# Shaping a minibinder for DNA polymerase III subunit chi

The target is the chi subunit of DNA polymerase III from a gammaproteobacterium: MNQDRKPRIDFYKLRNQSRSGIELFCCQLADKVVKMDKPVFVLTHDAVQSRQLDDFMWTFNDSSFVPHDIQDNDDNADTPVIIGHDIPERSRYLLINLTDMMPARLYGFERVAEIINDEPAVLHRGRQRYSNYRNDAYPLHYHEINP

The starting design is a 67-residue minibinder: MGFFERIALKLYKRGLKEFESTDDPKEKRKIAKRLLKQATAILDSGNYSPEVIELYNLAKYLLKETQ

Modelled complex:
């Protein structure tokens, strides 16, 4: 295990109150990172969320193509974006956390993206995670995303 | 063939199997849309081989058949 390397944590604060806004930003971020030739894992709450995001990621932008697959499908180790609700044994460059909890495992990833918006429950749970990362001395960065 | 195109082709081939094994018309249409997006991405990468053009035309046909 590579326990000496803490991932960089980036919080992205959106100026909306919708779940679809968070999912859209997730897709846009994954698109950018894939274009940098870096693999991405998107952590979801459960299989239902994974299927919903999988469908949305194909159609979020008619001009974009983000090759992705659901974690449980076969023969997808090379696929640039994997969506699932269990942290994989083989880490990727970027973990995008779409759950309201700290990811069960952080080591092995280079970066973790946290996405929050103005929805009160999302903001409250996100601030708790921010405090937890800070108290555990992760490299922590905060970005305000303007419309 | 580049890396992106290889991945797109792999996903396309699995999608065809899913299309054939799925009975739900709404799911068939979702898969057909996905197939078209995948074939379009291969074309947009500059691969206009007869094989890729056939995949694109197949995806268009399947989408029309499920609308």

The site on the target combines a hydrophobic patch (W58, F65 and P67) with acidic residues, including D55 on a helix, D69 on a strand, and D75 and D78 in a loop. The binder meets it with its first two helices. Every structure and binding effect here is inferred by computation, not observed.

## 1. I to D at position 7

Given I to D at position 7, the model expects greatly diminished binding. The binder's I7, on helix 1, lies against the target's D78, and the mutant has no reliable docked structure. Placing one negative charge beside another is a plausible cause.

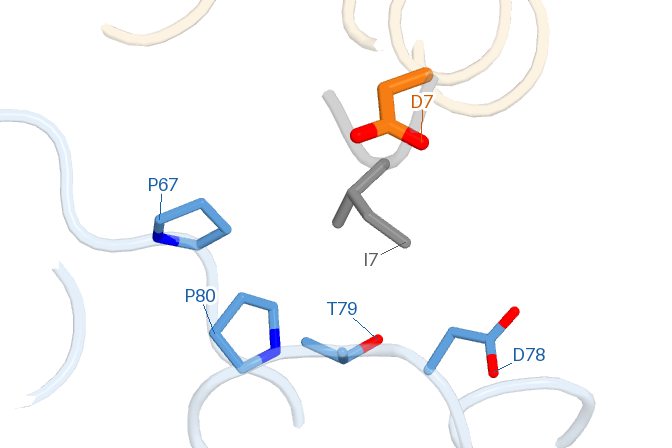
I to D at position 7, overlaid on the earlier pose, with the old side chain gray, the new one orange, and target residues P67, D78, T79 and P80 blue. Here and below, any dashes link polar atoms that lie close in one sampled model; the discussion ignores those that don't recur across predictions.

## 2. I to L at position 7, K to S at position 37

This mutant is predicted to fall far short of the starting design, and its placement is uncertain. Leucine keeps position 7 hydrophobic but changes its branching. On helix 2, K37 hydrogen-bonds to the target's backbone at N61, D62 and S64 and leans on F65, a reach serine lacks. Either substitution could be responsible.

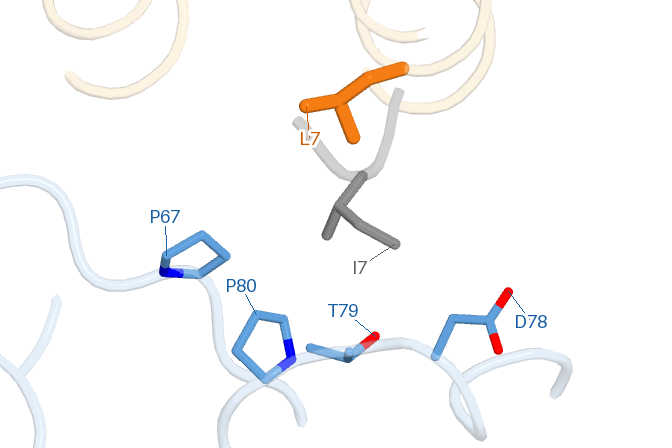
I to L at position 7, overlaid on the earlier pose, near target P67, D78, T79 and P80.

## 3. L to M at position 11

With L to M at position 11, the modelled binder holds on much more tightly than the starting design. Leucine, on helix 1, touches the target's W58 and P67, and methionine reaches F65 as well. Its longer, flexible chain probably fits the hydrophobic patch better. The binder's K37 also gains contact with W58, while its R14 loses touch with the target's N73. This becomes the best design so far.

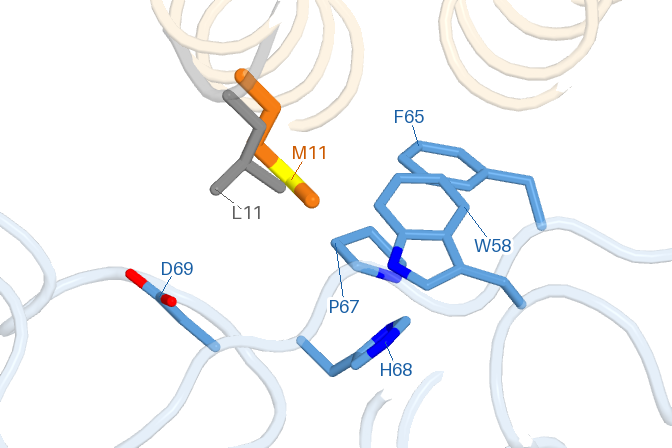
L to M at position 11, with target W58, F65, P67, H68 and D69.

## 4. K to N at position 10, R to A at position 34

Added to the best design so far, this pair appears highly unfavorable to predicted binding. The binder's K10, on helix 1, forms salt bridges with the target's D75 and D78. Its R34, on helix 2, pairs with D55 and rests on W58. Both positive charges disappear and no dependable pose emerges, so this mutant cannot say which loss matters.

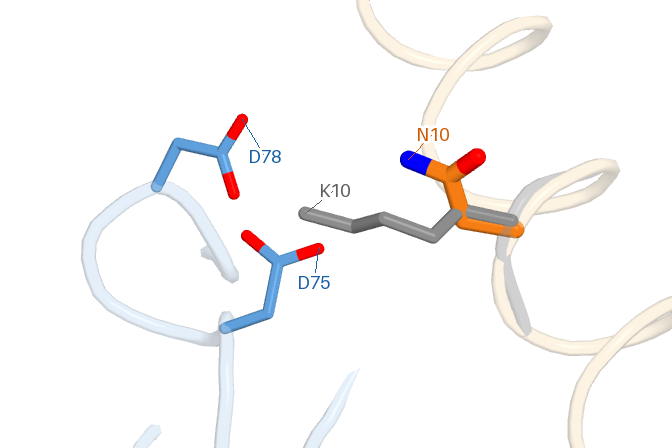
K to N at position 10, overlaid on the earlier pose, near target D75 and D78.

## 5. R to K at position 34

After R to K at position 34, the binder's predicted hold is far weaker. Charge is preserved, yet the model cannot place the mutant with confidence. Arginine's broad, flat tip may serve the target's D55 and W58 together in a way lysine cannot.

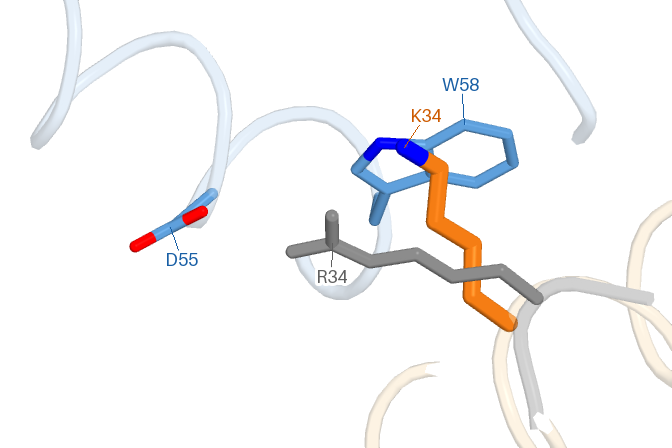
R to K at position 34, overlaid on the earlier pose, near target D55 and W58.

## 6. K to T at position 37

Given K to T at position 37, the model expects much poorer binding. In the best design so far, this lysine lies along the target's W58 and F65 and hydrogen-bonds to the backbone of W58, N61 and S64. Threonine is probably too short for both jobs, and no trustworthy pose results.

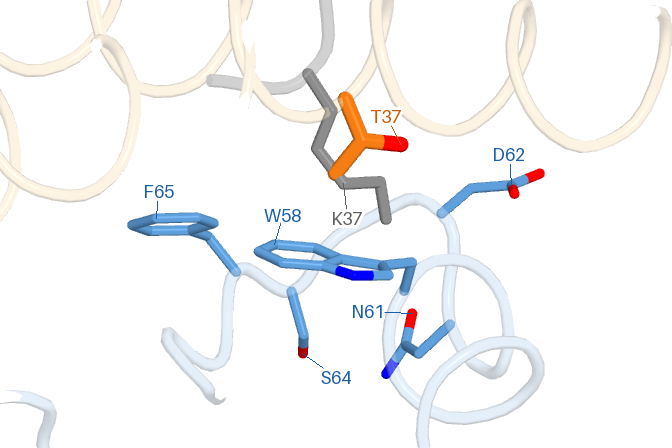
K to T at position 37, with target W58, N61, D62, S64 and F65.

## 7. I to Y at position 7

The tyrosine mutant is predicted to underperform the best design so far by a wide margin. Isoleucine contacts the target's P67 and D78, whereas tyrosine meets W58, F65 and P67 and hydrogen-bonds to the H68 backbone. But the binder shifts, losing its K10 salt bridges and the contact between its A8 and F65. The large ring seems to make its new contacts at the expense of the overall fit.

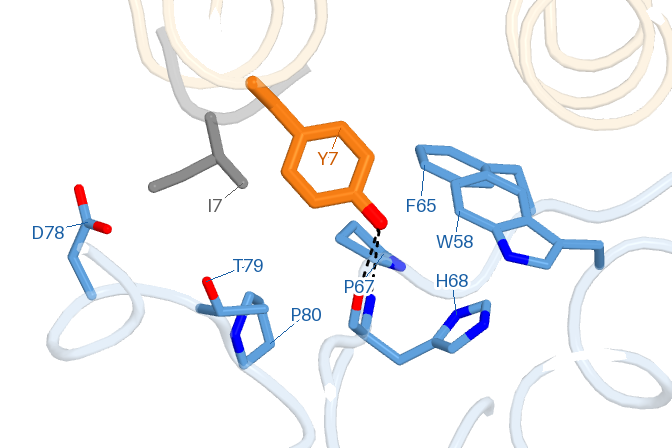
I to Y at position 7, with target W58, F65, P67, H68 and the D78 to P80 stretch.

## 8. A to I at position 8

Set against the best design so far, the A to I mutant binds far more weakly in the model. Both side chains touch the target's F65 from helix 1, but with isoleucine the pose moves. The binder's M11 loses F65, K37 loses W58, and K10 loses its salt bridge to D78. There is probably too little room for the extra bulk.

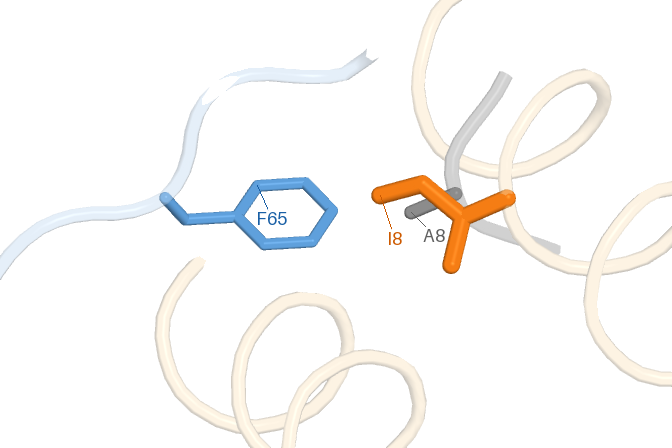
A to I at position 8, beside target F65.

## 9. K to R at position 30

K to R at position 30 looks strongly unfavorable to predicted binding. Arginine keeps the salt bridge from helix 2 to the target's D55 and fits more closely against it, while the binder's M11 trades F65 for H68. These modest changes do not readily explain so large a drop.

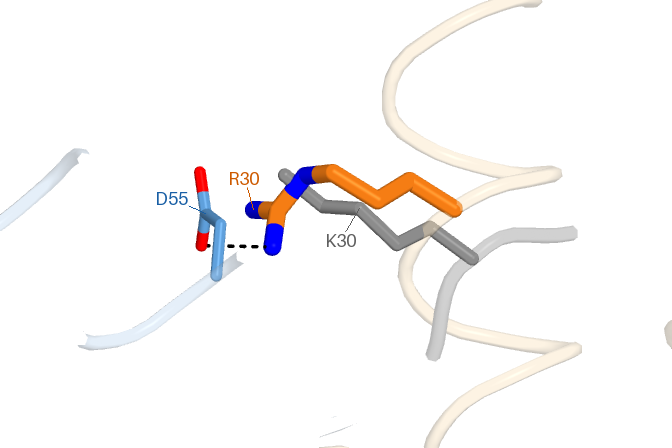
K to R at position 30, beside target D55.

## 10. R to A at position 34

With R to A at position 34 alone, the predicted hold is much weaker. Alanine can neither pair with the target's D55 nor cover W58, and the docking becomes uncertain. This substitution could by itself account for the outcome of mutant 4.

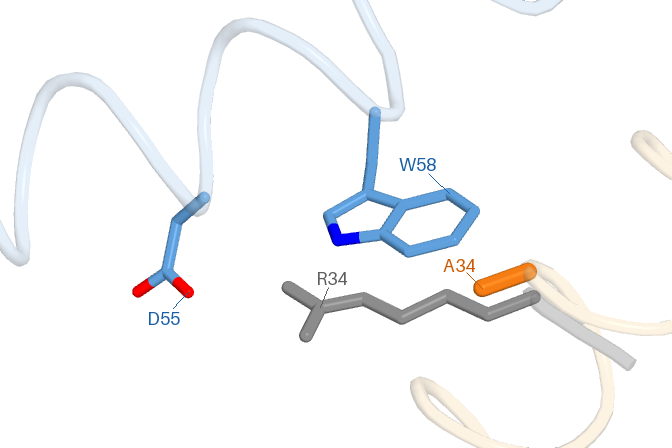
R to A at position 34, overlaid on the earlier pose, near target D55 and W58.

## 11. I to M at position 7, R to K at position 34

Given these two substitutions, the model expects sharply reduced binding. It finds no reliable pose after replacing the isoleucine beside the target's P67 and D78 and the arginine beside D55 and W58. Lysine at position 34 is already costly alone, so we learn only that methionine does not rescue it.

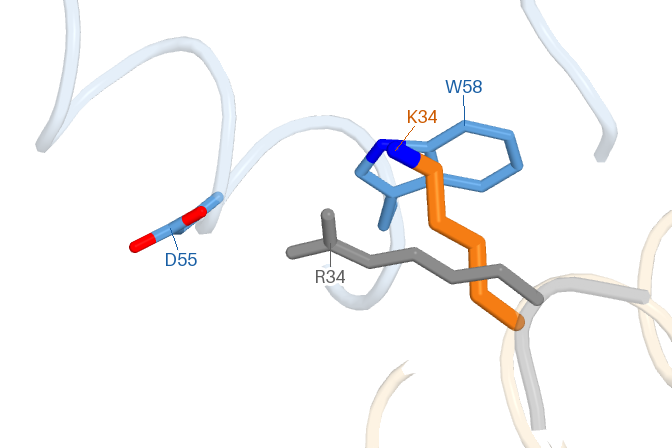
R to K at position 34 in the double mutant, overlaid on the earlier pose, near target D55 and W58.

## 12. F to I at position 3

The F to I mutant is predicted to trail far behind the best design so far. The binder's F3, near the start of helix 1, rests against the target's D78. With isoleucine the placement is unreliable, and that peripheral contact does little to explain why.

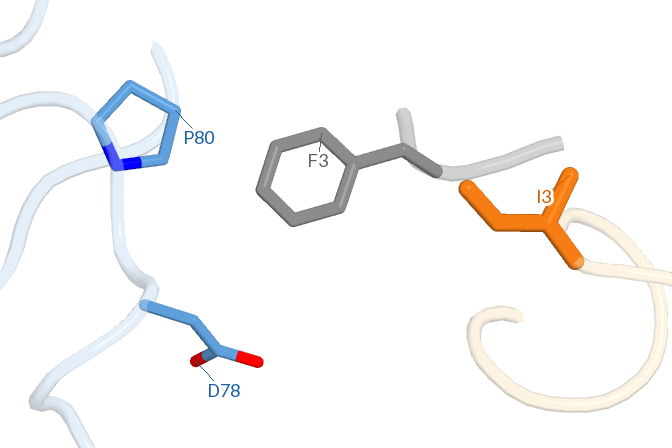
F to I at position 3, overlaid on the earlier pose, near target D78 and P80.

## 13. F to K at position 3, Q to V at position 38

Compared with the best design so far, this mutant is predicted to bind much more tightly. Lysine only grazes the target's D78, though its charge may suit the acidic loop. Valine, on helix 2, keeps glutamine's contacts with W58 and F65 while offering those rings a nonpolar surface. The binder's I7 also gains contact with the target's P80. This mutant cannot divide the credit, and both substitutions carry forward.

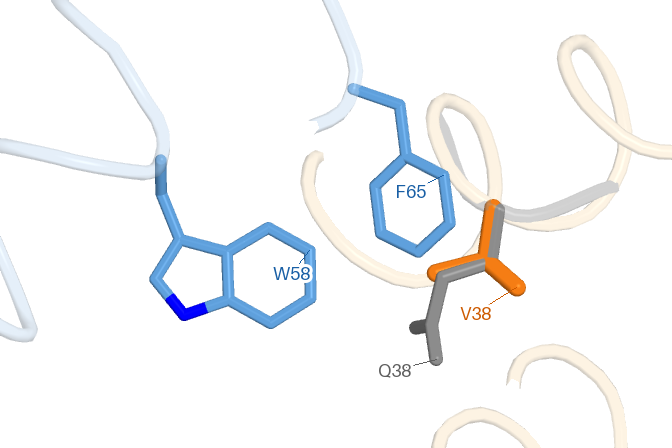
Q to V at position 38, with target W58 and F65.

## 14. K to N at position 10

In the new best design so far, K to N at position 10 seems inconsequential for predicted binding. Lysine makes a salt bridge and a backbone hydrogen bond with the target's D75, while asparagine hardly reaches it. Those interactions appear dispensable here, perhaps because they are exposed to water. Lysine stays.

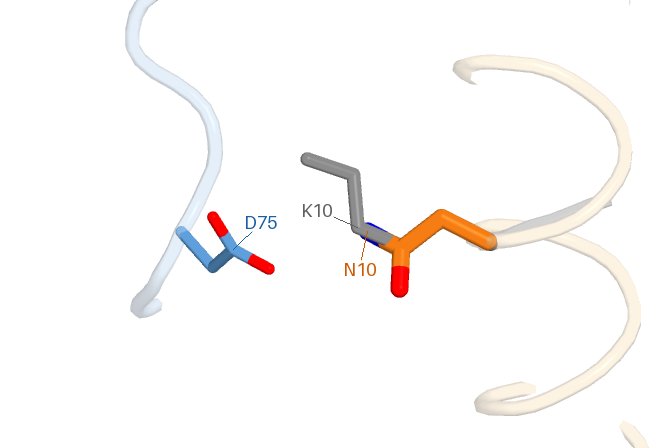
K to N at position 10, beside target D75.

## 15. I to S at position 7

After I to S at position 7, the binder's modelled hold is weaker. Serine hydrogen-bonds to the target's D78 backbone but gives up isoleucine's snug contact with D78 and P80. The salt bridge from the binder's K30 to D55 also disappears. The new hydrogen bond apparently cannot repay these losses.

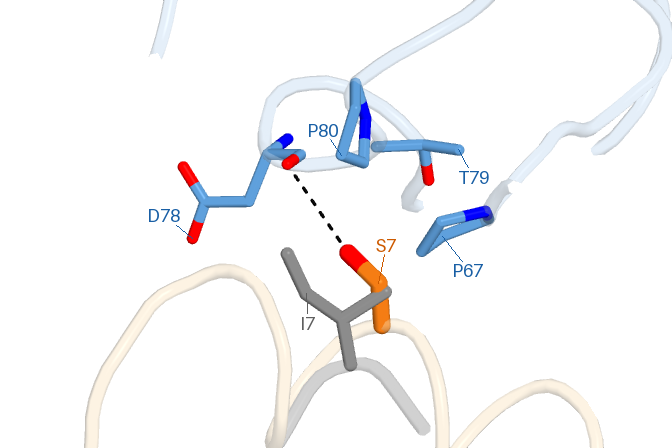
I to S at position 7, with target P67, D78, T79 and P80.

## 16. K to L at position 3

Given K to L at position 3, the model expects essentially unaltered binding. Both side chains only brush the target's D78, and lysine stays. Its charge thus seems unnecessary, which hints that mutant 13 benefits from valine at position 38, the removal of phenylalanine, or both.

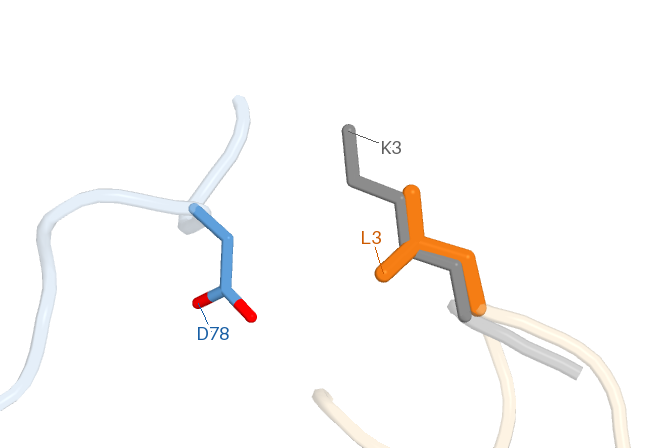
K to L at position 3, beside target D78.

## What this target wants

The best design overall is mutant 13, with F to K at position 3, L to M at position 11 and Q to V at position 38. It has a confidently modelled interface and far better predicted binding than the start.

Its sequence is: MGKFERIALKMYKRGLKEFESTDDPKEKRKIAKRLLKVATAILDSGNYSPEVIELYNLAKYLLKETQ

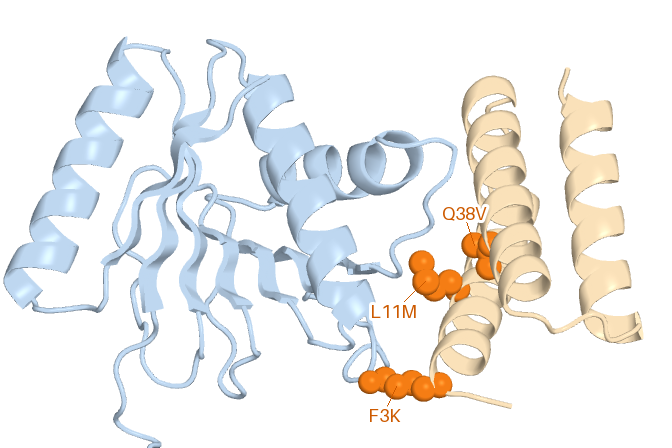
The final complex, with the target pale blue, the binder pale orange, and side chains that differ from the start as orange spheres.

The predictions favor a closely fitted nonpolar surface over the target's W58, F65 and P67. The binder supplies it with a flexible methionine at position 11, alongside F4, V38 and A41, though valine is never tested alone and the other two are never varied. Position 8 favors a small side chain, and position 7 favors isoleucine over acidic, small polar or large aromatic replacements.

On helix 2, the predictions favor particular long, basic side chains: arginine at position 34 for the target's D55 and W58, lysine at 37 for the backbone around N61 and S64, and lysine at 30 for D55. Along the acidic loop, binder positions 3 and 10 look more forgiving in the final design.

The changes to avoid, by these predictions, are added bulk at positions 7 and 8, negative charge beside the target's D78, shorter side chains at 34 and 37, and swaps between lysine and arginine at 30 and 34.